The target was a DUF2642 domain-containing protein from Paenibacillus, possibly a single domain of the full protein. Its binding site was a surface of strands and adjoining loops, with exposed aromatic rings among polar and charged side chains. The binder was a nanobody of 115 residues.

Target sequence: MSFEQLLSTHIGRTIEVFLANEFFSGQLLSVNNGTFTINFVDSYSSTQLTILIQSVEYLRVLLIFP

Starting nanobody: QVQLVESGGGLVQAGGSLRLSCAASGFPASLSTIAWYRQAPGKEREWVAAIFPDGGFTKYADSVKGRFTISRDNAKNTVYLQMNSLKPEDTAVYYCYVNYYGSYWGQGTQVTVSA

Computed backbone of the complex, before any changes:
């Protein structure tokens, strides 16, 4: 199973994404053509970020309900 | 309710040190990734460091590697940012951050590094 295919099984979950000098956490909305899109929400706004899979240094999927 | 409260900011000369604290409540802080960001006047907020819940695995932005250390004390629900070898370009408001069913930010603490 490719990373893209594996990531696709987690659409709807919260993920934590580390790039070289960026950290983003948000709900995984879609995975397409070597990219994925997350919804980054704070108390004032919601921003969709599209990220190249190849730029990811580390990614966590939050599966456990606290 | 989720709450993050930063403290420890201040004015310091270049080459000096400060330790910031982020007191967390209203969520299971020991099970959460907590991060520091900073924002200088007129600039976009930028990520600085993050600490994972278990084992204390940490990640840093390139601009602070080797100078800053993020740590946590789970008994106190507090995350620290030890800032050494401070430079004027480190001047910013520092915020701690968590995503716990939505993004939450502290109020920020001002760090000013004079030449």
């Amino acid at each position: 199973m490719s990373f893209e295919q594996l990531l696709s099984t987690h659409i709807g979950r919260t993920i934590e994404v580390f790039l070289a000098n960026e950290f983003f956490s948000g709900q995984l909305l879609s995975v397409n053509n070597g990219t994925f899109t997350i919804n980054f929400v704070d108390s004032y706004s919601s921003t969709q970020l599209t990220i190249l899979i190849q730029s990811v240094e580390y990614l966590r999927v939050l599966l456990i309900f606290p | 309710q989720v709450q993050l409260v930063e403290s420890g900011g201040g004015l310091v000369q270049a080459g000096g040190s400060l330790r910031l604290s982020c007191a967390a409540s209203g969520f299971p802080a020991s099970l959460s990734t907590i991060a520091w960001y900073r924002q200088a006047p007129g600039k976009e907020r930028e990520w600085v460091a993050a600490i994972f819940p278990d084992g204390g695995f940490t990640k840093y932005a390139d601009s602070v590697k080797g100078r800053f250390t993020i740590s946590r004390d789970n008994a106190k629900n507090t995350v620290y940012l030890q800032m050494n070898s401070l430079k004027p370009e480190d001047t910013a408001v520092y915020y701690c951050y968590v995503n716990y069913y939505g993004s939450y930010w502290g109020q920020g603490t001002q760090v000013t590094v004079s030449a």

Residues are numbered sequentially along each chain, not by an antibody scheme, and belong to the nanobody unless marked as the target's. All structures and outcomes were computed, and none was confirmed by experiment.

In the starting model, A35, Y37, W47 and Y97 surrounded target F23, while W47, A50, F52 and K59 lay against target F18. T33 hydrogen-bonded to target E16 and R60, K59 formed a salt bridge with target E57, and D62 bonded to target N21. CDR3 reached target S25, F40, V41, D42, F65 and P66. This nanobody was the first baseline, and each design was built on and compared with the best so far.

When Y100R and S103R were made in CDR3, predicted binding was much poorer. Y100 had rested on target P66, while S103 had hydrogen-bonded to the backbone of target V41 and touched target D42. The variant could not be placed reliably, so neither arginine could be singled out.

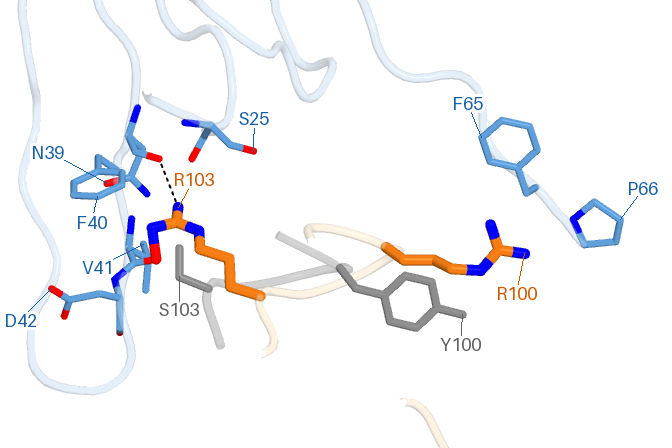
S103R and Y100R near target F40, V41, D42, F65 and P66, with old side chains gray, new ones orange and target residues blue. The close-ups each come from a single predicted structure, whose polar contacts are dashed; a bond that most other predictions lack is treated as absent in the text.

With P53T in CDR2 and S103N, predicted binding moved downward. N103 kept the bonds to target V41 and packed against target F40, but T53 hardly reached target R60, which proline had contacted. That loss may have outweighed the new packing.

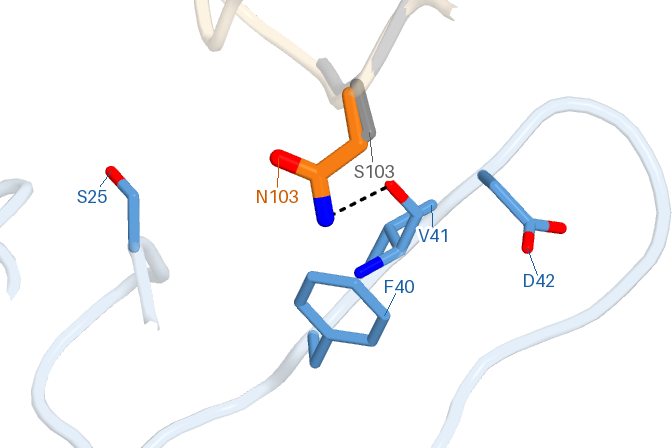
S103N beside target F40, V41 and D42.

S103D alone scored far below the baseline, and no dependable pose emerged. Serine had lain against target D42 and bonded to the neighboring backbone, so a carboxylate here may have met charge repulsion.

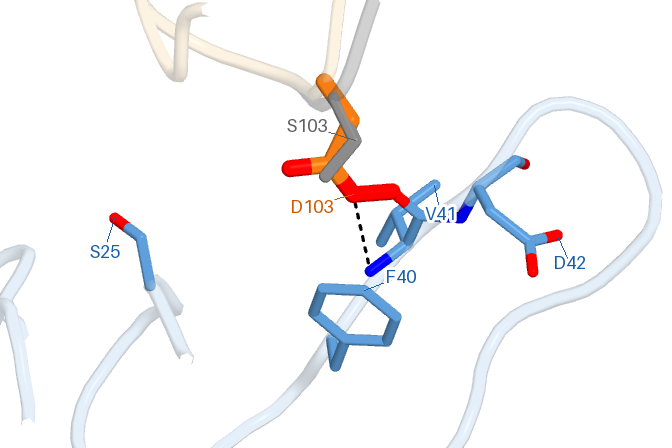
S103D with target S25, F40, V41 and D42.

After S103F, the modelled affinity was much lower. The ring touched target G26 and V41, but both hydrogen bonds to target V41 disappeared, and N99 stopped packing on target S25. A rigid, bulky group apparently disturbed the backbone pairing of CDR3 with the target.

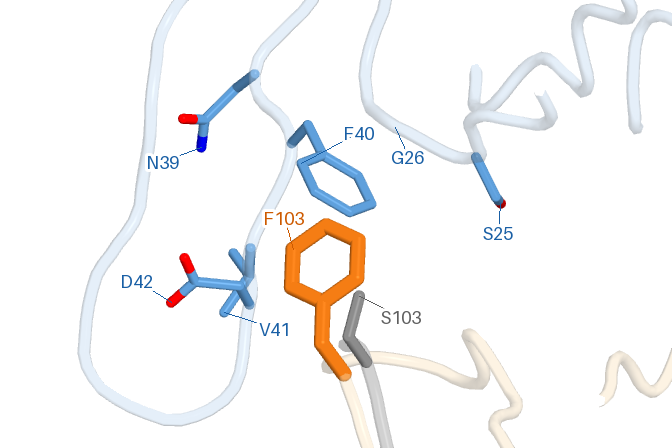
S103F among target S25, G26, F40, V41 and D42.

T33Y in CDR1, with G102I and S103L, amounted to a large predicted downgrade. The complex was too uncertain to interpret. Tyrosine replaced the small threonine that had bonded to target E16 and R60, and two hydrophobic groups were added where CDR3 met target V41; any of the three could have been responsible.

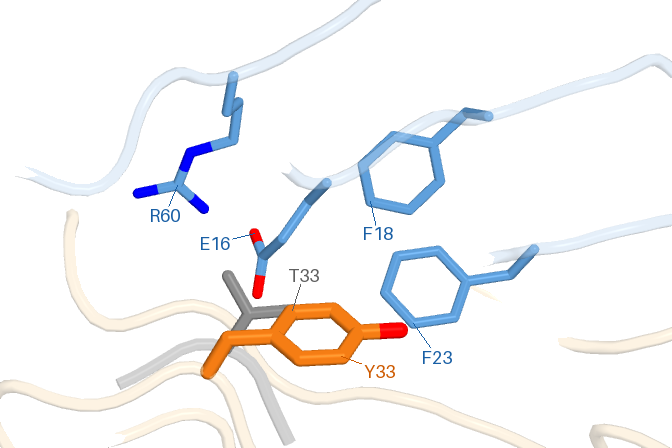
T33Y with target E16, F18, F23 and R60.

When S32Y, G102R and S103Q were combined, binding was predicted to be better. S32 had lacked a steady partner, whereas Y32 packed on target F65. G102 had only grazed target V41, whereas R102 lay against target V41 and S43 and hydrogen-bonded to the latter. Q103 kept the backbone-to-backbone bond with target V41 and added packing on target F40. Long, flexible side chains with polar tips plausibly suited this mixed surface, though their separate contributions were unknown. P28 lost contact with target P66, but all three mutations entered the baseline.

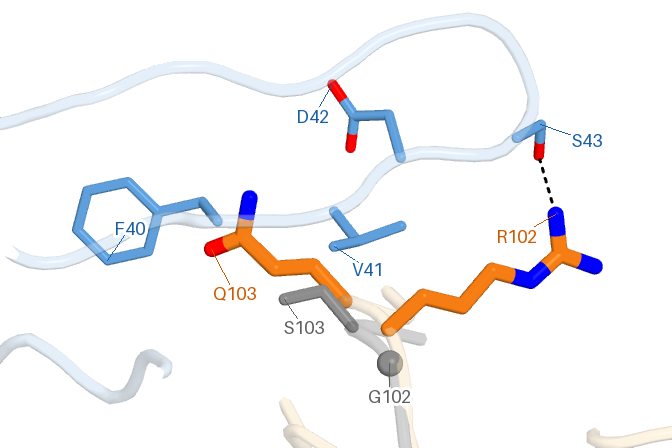
S103Q and G102R along target F40, V41, D42 and S43.

For T33N with R102W, the computed direction was steeply downward. No trustworthy arrangement was found. The pair altered two hydrogen-bonding positions at once, the threonine serving target E16 and R60 and the arginine serving target S43, so the cause remained unresolved.

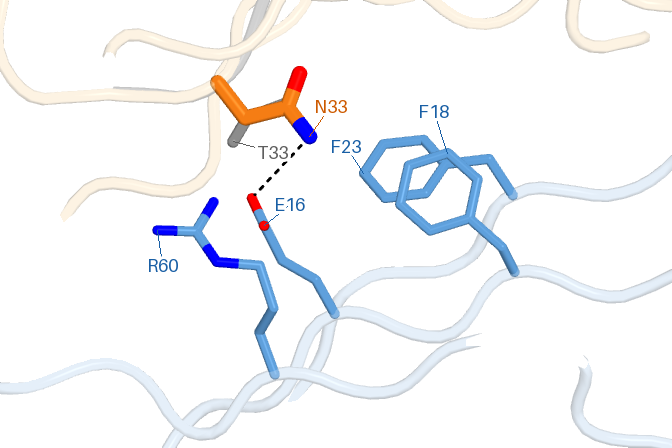
T33N near target E16, F18, F23 and R60.

Y101R in CDR3 was computed to be about equivalent to the baseline. Tyrosine had packed on target F65, while arginine only brushed target P66, suggesting that this aromatic contact contributed little. Y101 was retained.

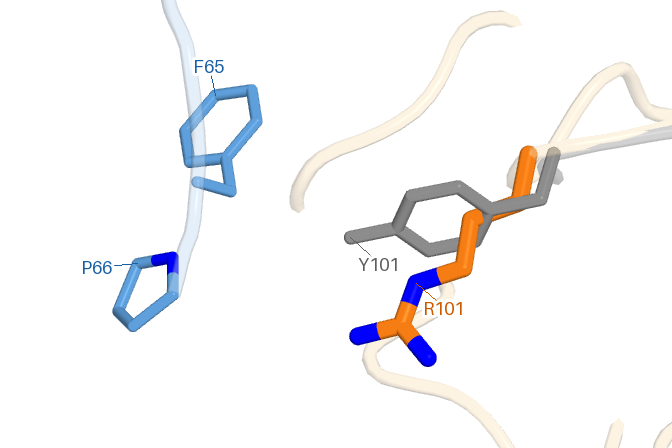
Y101R beside target F65 and P66.

After F52V in CDR2, the predicted affinity was higher. Phenylalanine had touched target F18, Y58 and R60, while valine touched only the last. The nanobody's F57 now packed on target F18 and Y58, and Y32 reached target L62, although Y37, W47 and K59 each lost a packing contact. The smaller side chain probably made room for a neighboring ring to settle against the target. V52 joined the baseline.

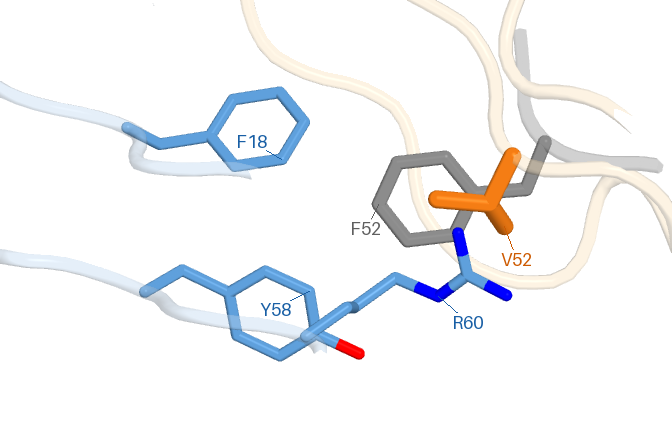
F52V facing target F18, Y58 and R60.

T33Q, F57I and K59N together represented a severe setback for modelled binding, leaving the pose uncertain. They changed the threonine at target E16 and R60, removed the ring on target F18 and Y58, and eliminated the lysine that paired with target E57 and bonded to the backbone of target L19 and A20. Their effects could not be separated.

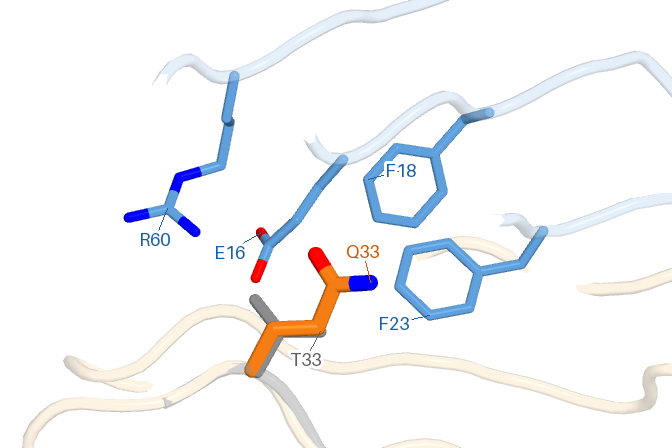
T33Q, laid onto the baseline pose, with target E16, F18, F23 and R60.

When Y101R was made in the baseline carrying V52, expected binding was comparable. Packing on target F65 and P66 gave way to a glancing contact with target V41. Again the ring seemed dispensable, but arginine offered no advantage and was not kept.

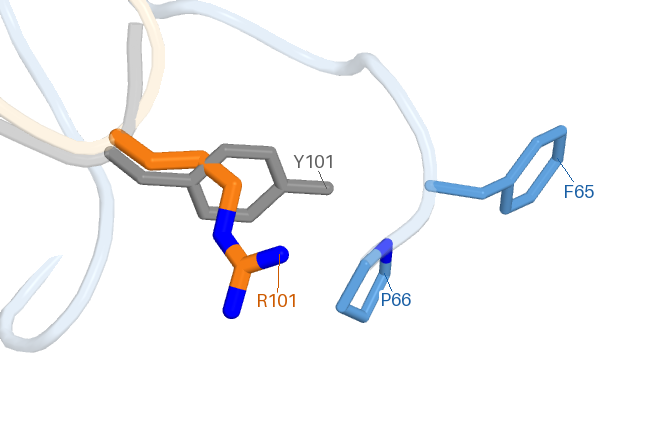
Y101R with target F65 and P66.

V52N with Q103S sent predicted binding downward. N52 had no steady contact where valine had met target R60. S103 preserved the backbone bond to target V41 but lacked glutamine's packing on target F40. W47 regained target F18, which apparently did not make up for these losses.

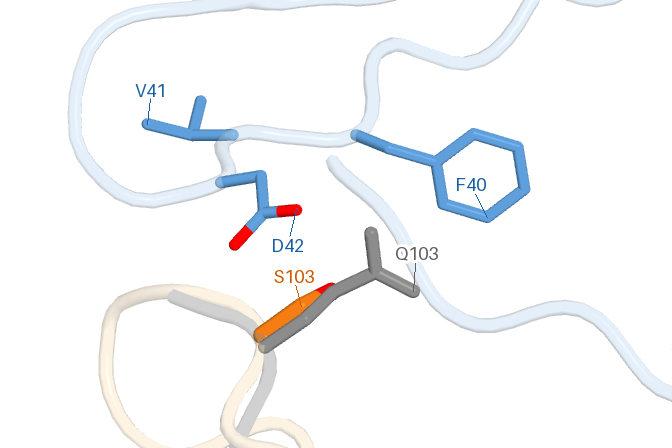
Q103S next to target F40, V41 and D42.

Y32G, F57R and Y97I together scored far worse than the baseline in the prediction. G32 lost target L62, R57 kept target Y58 but not target F18, and I97 scarcely reached target F23. K59 also lost its bonds to the backbone of target L19 and A20. W47 and V52 picked up some packing, but it seemed a poor substitute for three aromatic rings.

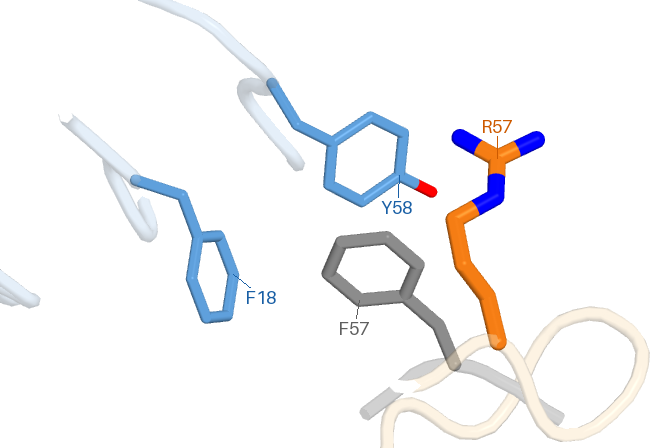
F57R near target F18 and Y58.

After P53S and N99V, the computed affinity was far lower. S53 made only marginal contact with target R60. N99 in CDR3 had hydrogen-bonded to both the side chain and backbone of target S25; valine still packed there but had no polar group to offer. Losing those bonds was a plausible cause, although it was not isolated.

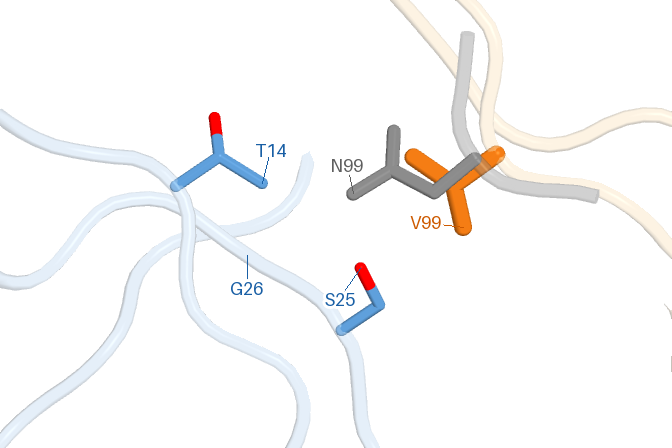
N99V with target T14, S25 and G26.

Y32I, Y97D and N99Q constituted a major predicted downgrade. I32 touched target I64 instead of target L62, and D97 all but lost target F23. The longer Q99 reached target F40 and the backbone of target V41 but no longer bonded to target S25. New packing by V52 and Y100 evidently did not compensate, and an acid was probably ill suited to a position facing a phenyl ring.

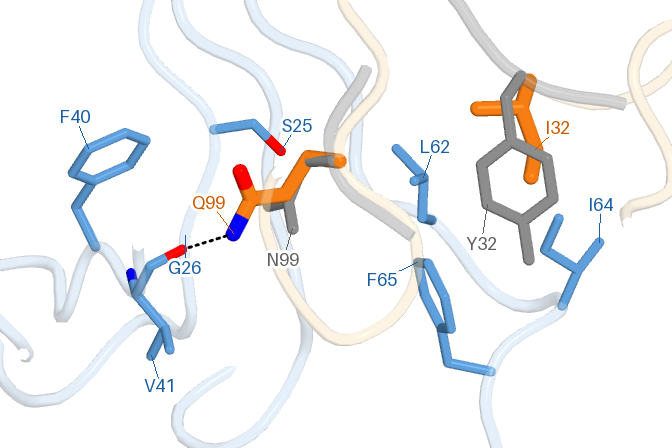
N99Q and Y32I with target S25, F40, V41, L62 and I64.

When P53E and Y100R were introduced, binding was expected to be better. Proline had simply packed on target R60, whereas glutamate formed a salt bridge with it. Y100 had no steady contact in this baseline, and R100 merely skimmed target P66, so the charge pair was the likelier source of the gain, though it was not tested alone. W47 recovered target F18, while Y32 lost target L62 and K59 lost its bond to target A20. Both mutations were carried forward.

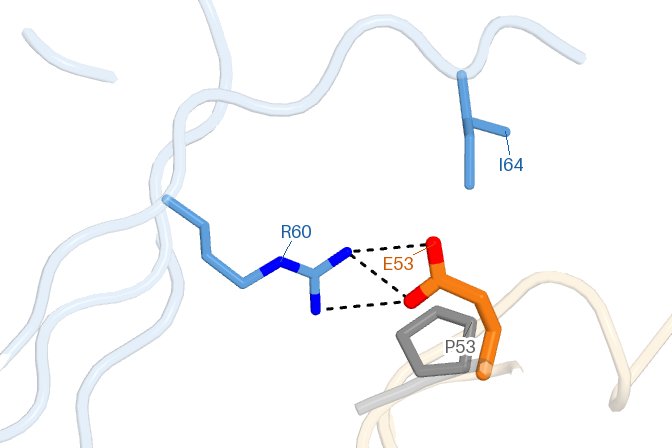
P53E with target R60 and I64.

With Y32N, K59R and R102K, the modelled trend was downward. Neither residue at position 32 held a steady contact. R59 kept the salt bridge to target E57 but lost the bond to the backbone of target L19. K102 still bonded to target S43 but no longer packed on it or on target D42. Conserving charge apparently did not conserve fit.

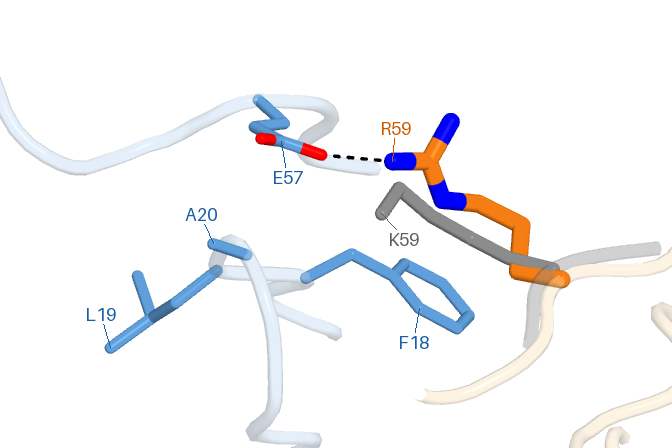
K59R among target F18, L19, A20 and E57.

Y32W was computed to bind worse than the baseline. Tryptophan reached target I64 where tyrosine had no steady partner, so the contacts did not explain the decline.

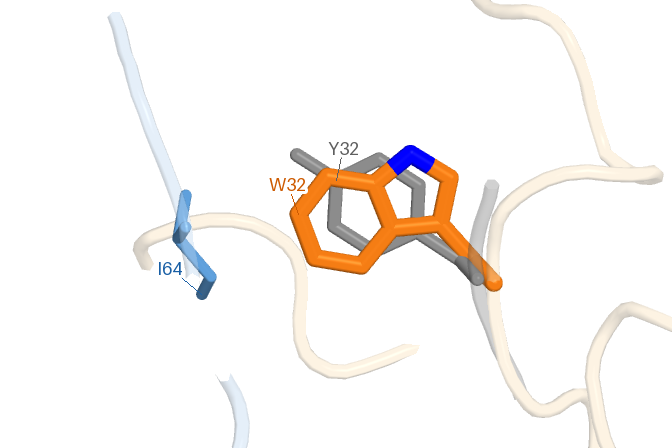
Y32W beside target I64.

After K59R and Y97R, the predicted affinity was lower. R59 stayed on target F18 but lost both the salt bridge to target E57 and the bond to target L19. R97 still packed on target F23, as A50 now did too. Both designs containing R59 lacked the backbone bond, suggesting that lysine fitted this loop better, though neither tested the mutation alone.

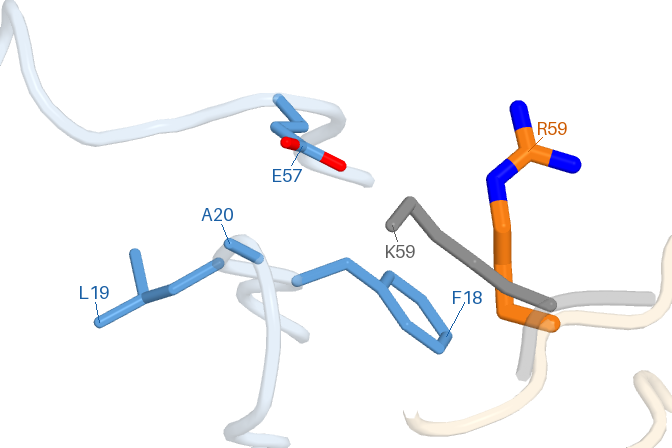
K59R with target F18, L19, A20 and E57.

The best design overall was the one that added P53E and Y100R to S32Y, G102R, S103Q and F52V. It was predicted to bind far better than the starting nanobody, with a confidently modelled interface.

Final nanobody: QVQLVESGGGLVQAGGSLRLSCAASGFPASLYTIAWYRQAPGKEREWVAAIVEDGGFTKYADSVKGRFTISRDNAKNTVYLQMNSLKPEDTAVYYCYVNRYRQYWGQGTQVTVSA

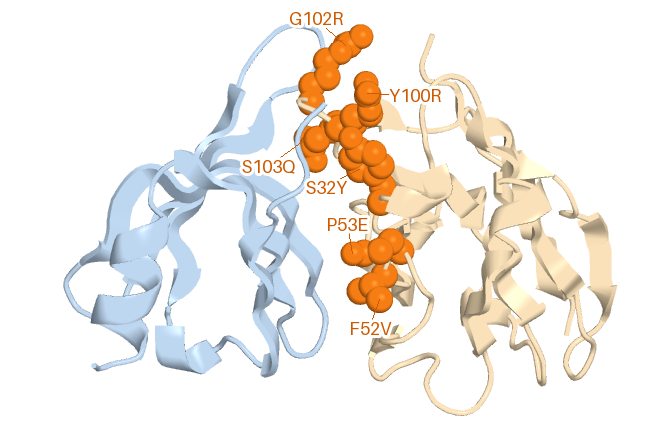
The final complex, with the target pale blue, the nanobody pale orange and side chains that differ from the start as orange spheres.

For this target, the predictions favored aromatic cover for target F18, F23 and Y58, supplied by W47, F57 and Y97, with a compact valine at position 52 leaving room. Around it they favored matched polar partners: threonine at 33 for target E16 and R60, glutamate at 53 for target R60, lysine at 59 for target E57 and the backbone of target L19, and asparagine at 99 for target S25. Y37 and D62, never varied, supplied further hydrogen bonds. Along target F40 to S43, the preferred combination was arginine at 102 and glutamine at 103, with the backbone bond to target V41 intact. Position 101 tolerated either tyrosine or arginine.

The predictions disfavored aspartate or phenylalanine at 103 and tryptophan at 32, each tested alone. Every design that replaced T33, F57, K59, Y97 or N99 also fared worse, although always with other mutations present. On the whole, the models favored preserving well-placed hydrogen bonds and aromatic packing over adding bulk for extra contact.